# Tuning a nanobody against a bacterial DUF4258 protein

The starting design is a 113-residue nanobody that sits on the strands and neighboring loops of a bacterial DUF4258 domain-containing protein. Nothing here draws on binding measurements: structures and outcomes alike are predictions.

Target sequence: MKIQYSKHALAKIEERKIDKTLIERVLINAELTFYDIVNRTFVGISKVKIQEFETNLVVVYTKSEENFKIVTVYPCKNIEKEIKAKEKNRWIRI

Starting nanobody: DVQLQASGGGSVQAGGSLRLSCVASQNISDFLLMGWYRQVPGSQRERVALIIQNITRNAGSVEGRFTISRDNAKNSIYLQMNNLKPEDSAVYYCRAVSSGDYWGQGTQVTVSS

This is the structural model for those sequences.
Amino acid sequence: MKIQYSKHALAKIEERKIDKTLIERVLINAELTFYDIVNRTFVGISKVKIQEFETNLVVVYTKSEENFKIVTVYPCKNIEKEIKAKEKNRWIRI
Amino acid sequence: DVQLQASGGGSVQAGGSLRLSCVASQNISDFLLMGWYRQVPGSQRERVALIIQNITRNAGSVEGRFTISRDNAKNSIYLQMNNLKPEDSAVYYCRAVSSGDYWGQGTQVTVSS
């Protein structure tokens, strides 16, 4: 498995002090996975702890065979609201 | 609106092969997603292999053993299953997403050790 990070993703990781091992765990075994038909990206979501706070980590990525490219990452506390909004017209649960 | 008919299941010995077929009632060339899920009684359906906007995604447990393909002329997708194991025993369902989210009725696969 090879993982590349966009410049934007690296900036978000540093800004939010996200451990890259959390991102790797989401890529391997996400609790929820969606496909974004607008961006043509996969979206993996799992509960994580970041700096002692429980949240949901959203990992946006593309995949080719065993090669992953992380487009962006962000924490999201109210994941049910985010999913409800995105499933209307762009996220397909897979 | 879209009807999906899954077939090709059956009983085989471990190490054997099966080919599942799913025929759609409409042209599949415009579908956003088509693919296969499976379910063992008492568990949730799990992803097996999908084609999403021409991107193939397989479950890790079937990587290298199962191959999803499609034939637009026959409005069909296929799952070639090689080197079958007892843990592959399940009801296999095809799924398609277009204007709606559609499921077939399933086909049983049973693998004996």

Numbering runs sequentially along each chain rather than following an antibody scheme. CDR2 supplies much of the interface, with I52, Q53 and R57 spread over the target's Y35, R40 and F42. L32 in CDR1 and V97 in CDR3 meet target I92, while R95 in CDR3 and R47 in the framework hydrogen bond to the backbone of target R93 and I94, respectively.

Each trial mutates the nanobody and is compared with the baseline, the best design up to that point.

## CDR1 and CDR2 around the target's Y35

Trial 1 combines L32→W, I52→L and Q53→Y. L32 rests on target I37 and I92, I52 lies against target Y35, F42 and I94, and Q53 touches target Y35 and R40, hydrogen bonding to the tyrosine. The variant is far inferior by the score, and no reliable pose emerges. Two new aromatic rings may crowd the interface, but no single mutation can be blamed.

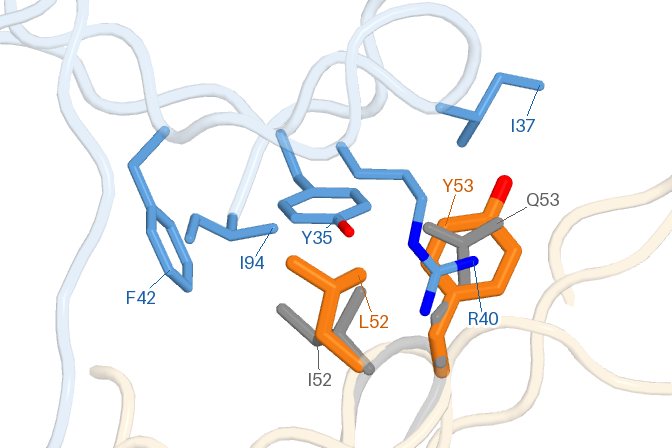
Q53→Y and I52→L laid onto the baseline pose near target Y35, R40 and F42, with old side chains in gray, new ones in orange and target residues in blue. Only one of the repeated predictions is pictured each time, with dashes for its possible hydrogen bonds; the text counts only contacts that most of the models share.

Trial 2 makes just I52→F, at the position nestled among target Y35, F42 and I94. By the score it is far inferior, with no dependable placement on the target. Phenylalanine is hydrophobic too, so the likely trouble is fitting a rigid ring into a space that suits isoleucine.

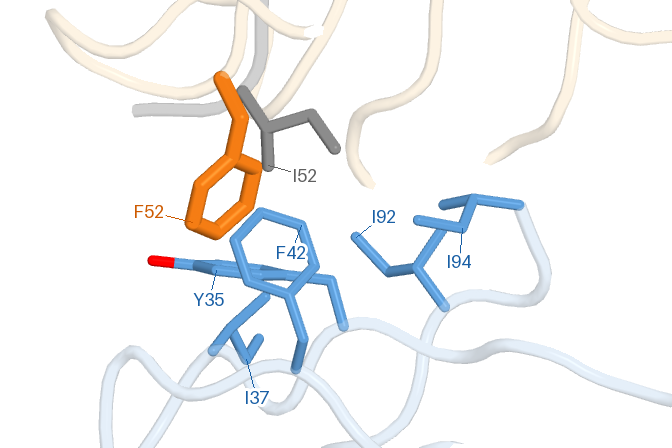
I52→F laid onto the baseline pose, among target Y35, F42 and I94.

In trial 3, I55→L changes a CDR2 residue that only grazes target Y35. The score is about level, and the baseline stays. Leucine grazes the same ring, and Q53 picks up a contact with target I37. So light a touch probably cannot distinguish two similar side chains.

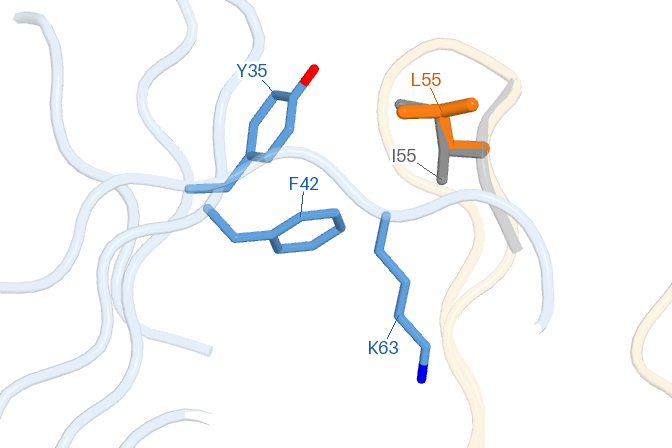
I55→L with target Y35, F42 and K63.

Trial 4, Q53→V, replaces the glutamine that hydrogen bonds to target Y35 and leans on R40. The result is far inferior by the score, and its pose is uncertain. Valine is short and branched, and plausibly can neither reach these residues well nor offer them a polar group.

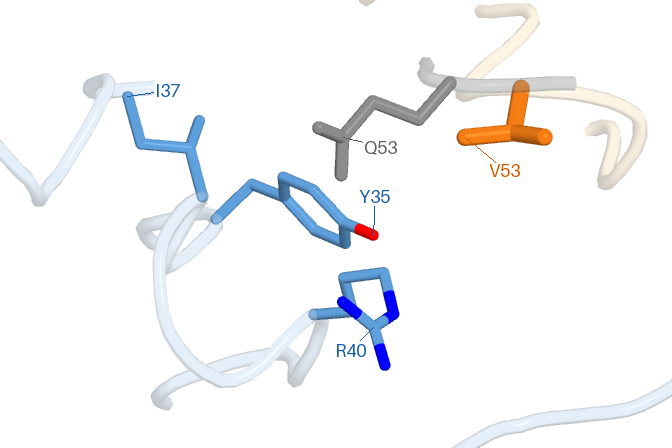
Q53→V near target Y35, I37 and R40.

Trial 5 uses L32→G to remove the side chain lying across target I37 and I92. This variant is far inferior by the score and has no convincing pose. Glycine leaves nothing to cover the two isoleucines and may also loosen CDR1.

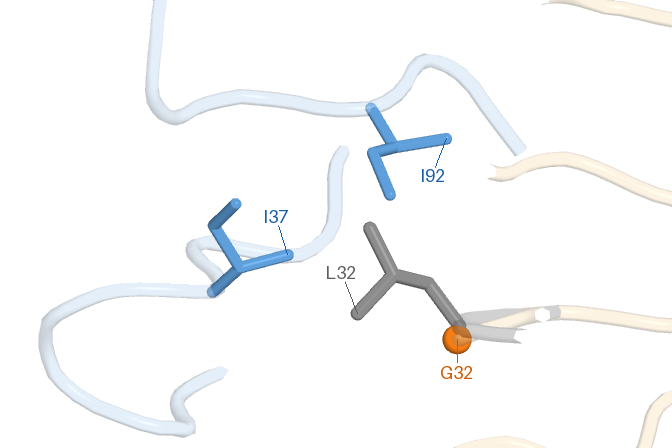
L32→G laid onto the baseline pose, beside target I37 and I92.

## The arginines of CDR2 and CDR3

Trial 6 brings together R57→Y, R95→E and V97→Y. R57 lies on target F42, hydrogen bonds to target Y61 and sits near the like charge of target K63. R95 bonds to the backbone of target R93, and V97 touches target I92. The combination proves far inferior by the score, leaving the pose unresolved. Glutamate cannot donate a hydrogen bond as arginine does, which is one possible cause among several.

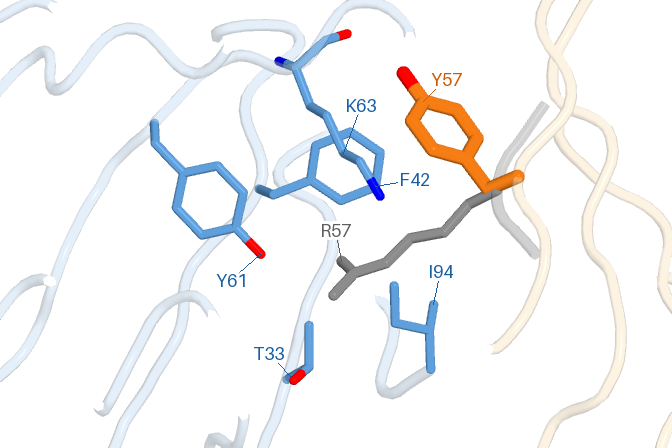
R57→Y laid onto the baseline pose, near target F42, Y61 and K63.

Trial 7 changes only the arginine bonded to the backbone of target R93, with R95→T. It is far inferior by the score, and the nanobody finds no trustworthy position. Threonine is probably too short to make that bond, which suggests that R95 anchors CDR3.

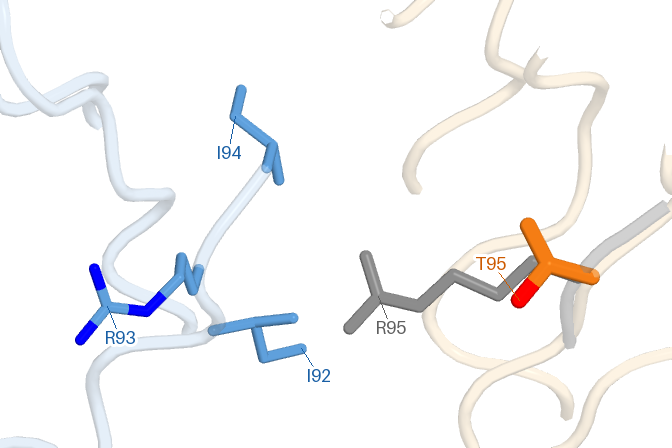
R95→T laid onto the baseline pose, next to target I92, R93 and I94.

Trial 8 takes R57→Y alone, replacing the arginine beside target F42, Y61 and K63. The score is essentially unchanged, so the starting design remains the baseline. Tyrosine settles against target F42 and I94, and the pose shifts. L32 trades target I92 for R40, L33 reaches target I92 and I55 reaches target K63, while L50 leaves target I94 and Q53 stops packing on target Y35. Gains and losses appear to cancel, and this mutation alone does not account for trial 6.

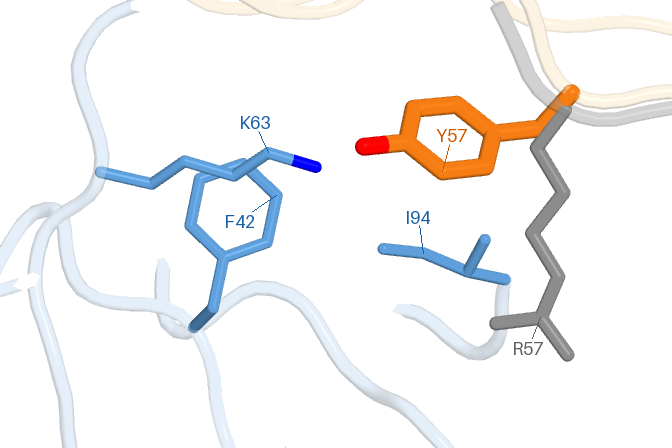
R57→Y with target F42, K63 and I94, showing the old binder laid onto the new pose.

## CDR2 from the target's R40 to K63

Trial 9 makes Q53→R at the glutamine that touches target Y35 and R40. The variant is superior by the score and becomes the baseline. Arginine keeps both packing contacts, but loses the hydrogen bond and puts a positive charge near target R40. These contacts do not explain the gain, though a longer side chain may lie better along the surface.

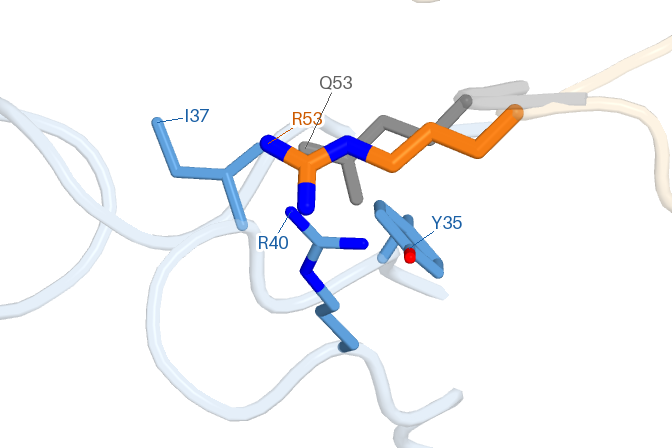
Q53→R with target Y35, I37 and R40.

Trial 10 is R57→L. In the current baseline, R57 touches target F42 and I94 and hydrogen bonds to target Y61. By the score leucine is superior, and it is carried forward. It gives up the hydrogen bond and lies against target F42 and K63. Since tyrosine also removed the charge without helping, the benefit probably involves how a compact aliphatic group fits between the ring and the lysine's carbon chain.

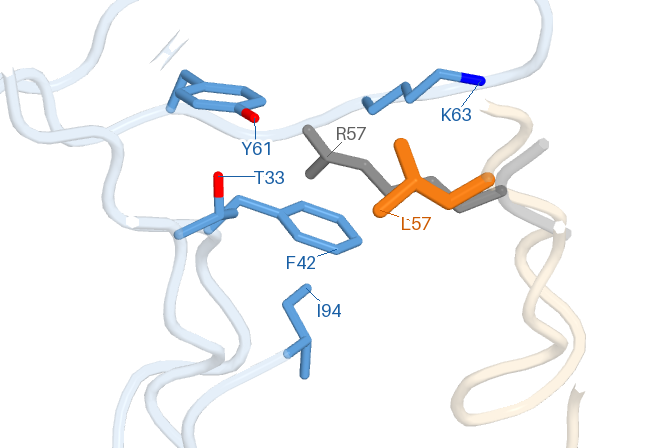
R57→L among target F42, Y61, K63 and I94.

Trial 11, I55→T, alters a residue that now rests on target F42. The two designs are comparable by the score, and the baseline holds. Threonine keeps the contact, so a smaller branched side chain seems sufficient here.

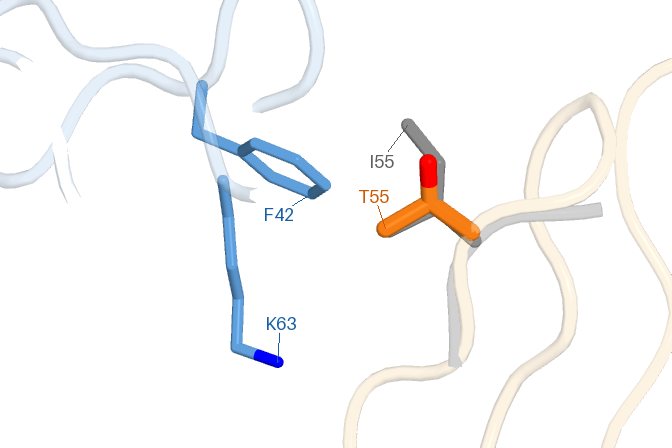
I55→T beside target F42 and K63.

Trial 12 combines L32→I, I52→V and I55→T. Beforehand, L32 covers target Y35, I37 and I92, I52 touches target Y35, F42 and I94, and I55 meets target F42. The trio is superior by the score, and all three mutations enter the baseline. I32 keeps its partners, V52 lets go of target I94, and T55 adds packing on target K63 and a hydrogen bond to its backbone. Threonine alone made no difference, so the other changes may let CDR2 settle where that bond can form. Their separate contributions are unknown.

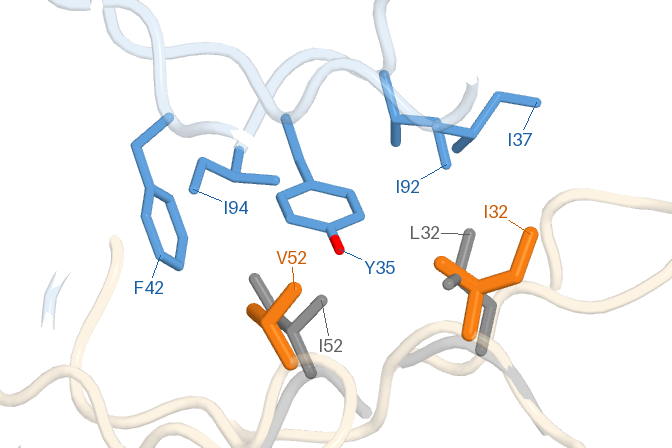
L32→I and I52→V with target Y35, I37, F42, I92 and I94.

Trial 13 makes T55→H, replacing the threonine that touches target F42 and K63 and bonds to the lysine's backbone. It comes out inferior by the score. Histidine retains the bond and the F42 contact but no longer packs on K63, while L33 gains a contact with target I94. The ring may fit this edge less snugly than threonine.

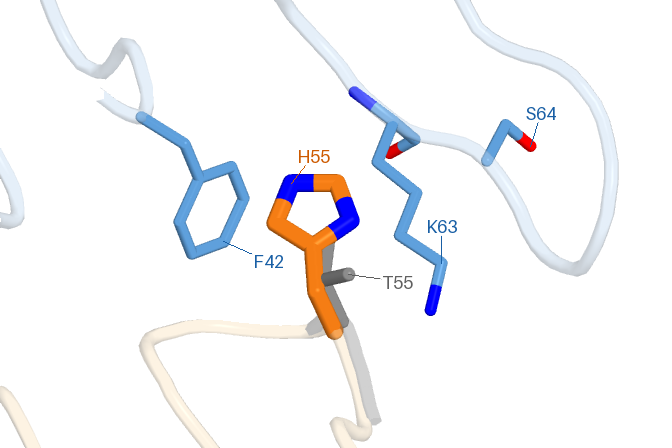
T55→H near target F42, K63 and S64.

## Charges and the edges of the contact patch

Trial 14 applies L50→M, R53→W and L57→D. In the baseline, L50 touches target I94, R53 lies on target Y35 near R40, and L57 sits against target F42 and K63. By the score, the variant is far inferior. Yet M50 adds target F42, W53 hydrogen bonds to target Y35 and packs on it and R40, and D57 forms a salt bridge with target K63. Against that, position 57 loses its packing, I32 leaves target Y35 and I92, and T55 loses its hydrogen bond. The new contacts seem not to repay these losses, though the mutations cannot be judged individually.

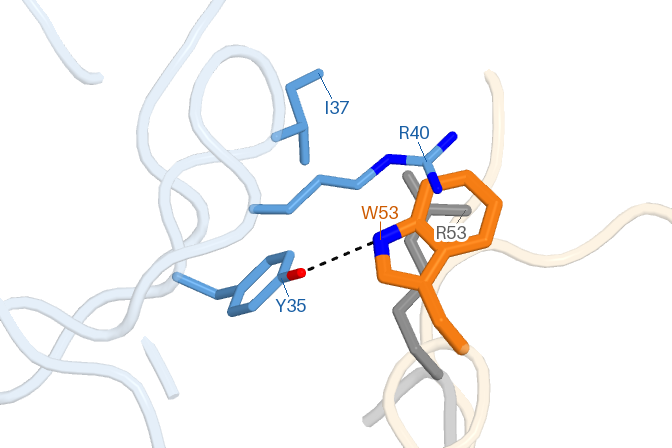
R53→W with target Y35, I37 and R40.

Trial 15, L33→D, changes a CDR1 leucine that just brushes target I92 and I94. The design is far inferior by the score, with no credible pose. A carboxylate may be costly to bury beside two isoleucines, or the leucine may support the nanobody's own structure.

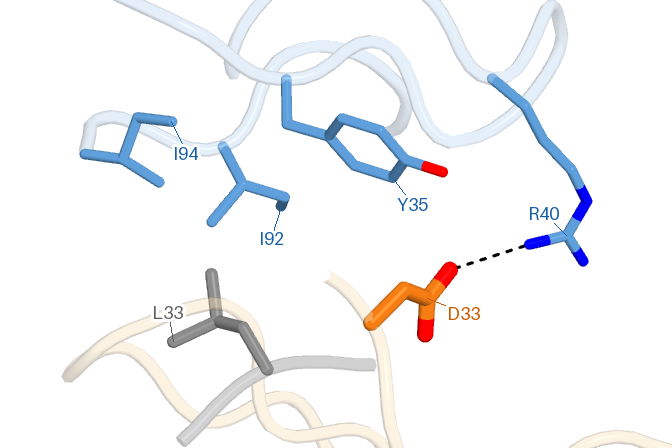
L33→D near target Y35, R40, I92 and I94.

Trial 16 groups I28→T, M34→L and T56→I. The first two positions have no lasting contact with the target, and T56 uses its backbone to hydrogen bond to target K63. The score hardly moves, and none of the three is kept. Positions 28 and 34 stay clear of the target and I56 preserves the backbone bond, which likely explains the tolerance. Elsewhere, R47 loses its hold on target I94, L33 gains a contact there, and R53 hydrogen bonds to target Y35.

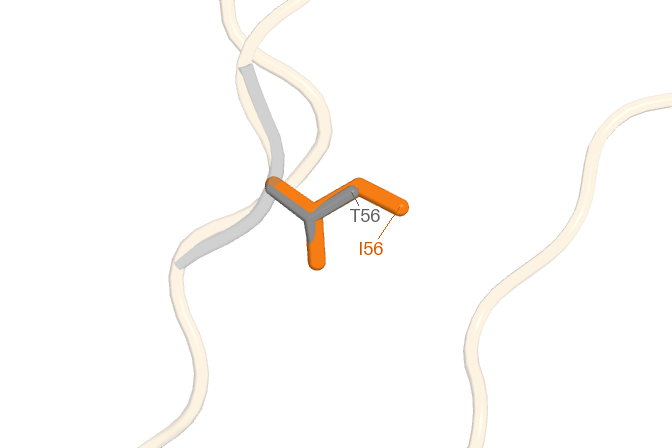
T56→I, with no target residue close enough to be drawn.

Trial 17 reverses a charge with R53→D, where arginine lies on target Y35 close to the positive R40. The outcome is inferior by the score. Aspartate does form a salt bridge with target R40 and a hydrogen bond to Y35. However, I32 loses target I92, R47 stops packing on target I94 and T55 loses its hydrogen bond, while L33 gains target I94. The short side chain may satisfy its neighbors by drawing the rest of the interface out of position.

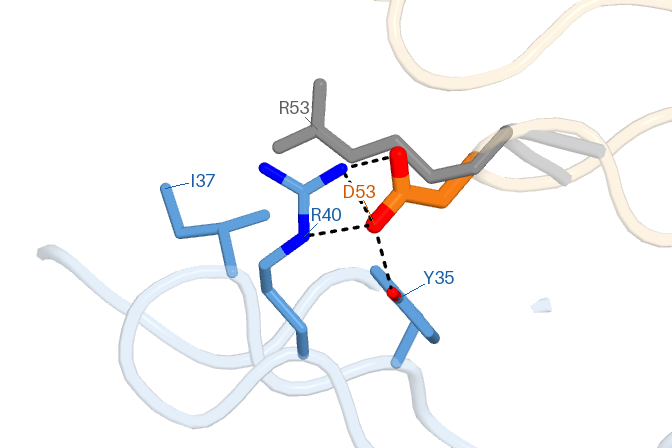
R53→D with target Y35, I37 and R40.

## What the target wants

The best design comes from trial 12 and carries L32→I, I52→V, Q53→R, I55→T and R57→L. It is far superior to the start by the score, and its interface is predicted with confidence.

Final nanobody: DVQLQASGGGSVQAGGSLRLSCVASQNISDFILMGWYRQVPGSQRERVALIVRNTTLNAGSVEGRFTISRDNAKNSIYLQMNNLKPEDSAVYYCRAVSSGDYWGQGTQVTVSS

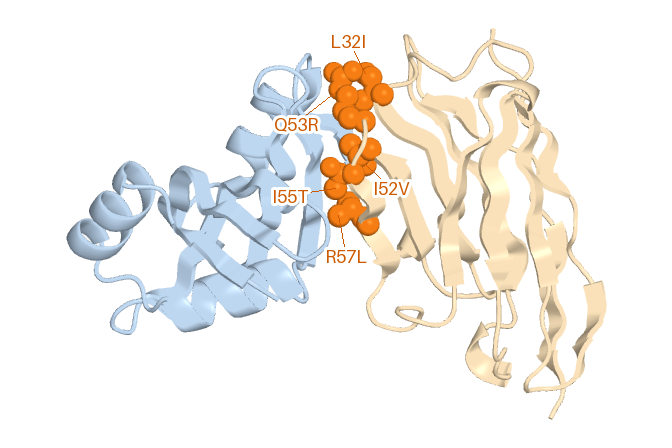
The final complex, with the target in pale blue, the nanobody in pale orange and side chains that differ from the start as orange spheres.

The predictions favor modest aliphatic side chains over the target's hydrophobic surface: isoleucine or leucine at nanobody position 32 against target I37 and I92, valine or isoleucine at 52 against target Y35 and F42, and leucine at 57 against target F42 and K63. L50 and V97 complete the packing on target I94 and I92, though neither was varied alone.

Among polar residues, they favor arginine at 95 to reach the backbone of target R93, and a long arginine at 53 along target Y35 despite the nearby like charge. Threonine suits position 55 in the final combination, where it bonds to the backbone of target K63.

The predictions argue against glycine at 32, aspartate at 33, phenylalanine at 52, valine or aspartate at 53, histidine at 55 and threonine at 95. They also give little reason to chase salt bridges with target R40 or K63, since both variants that formed one lost packing elsewhere and were inferior by the score.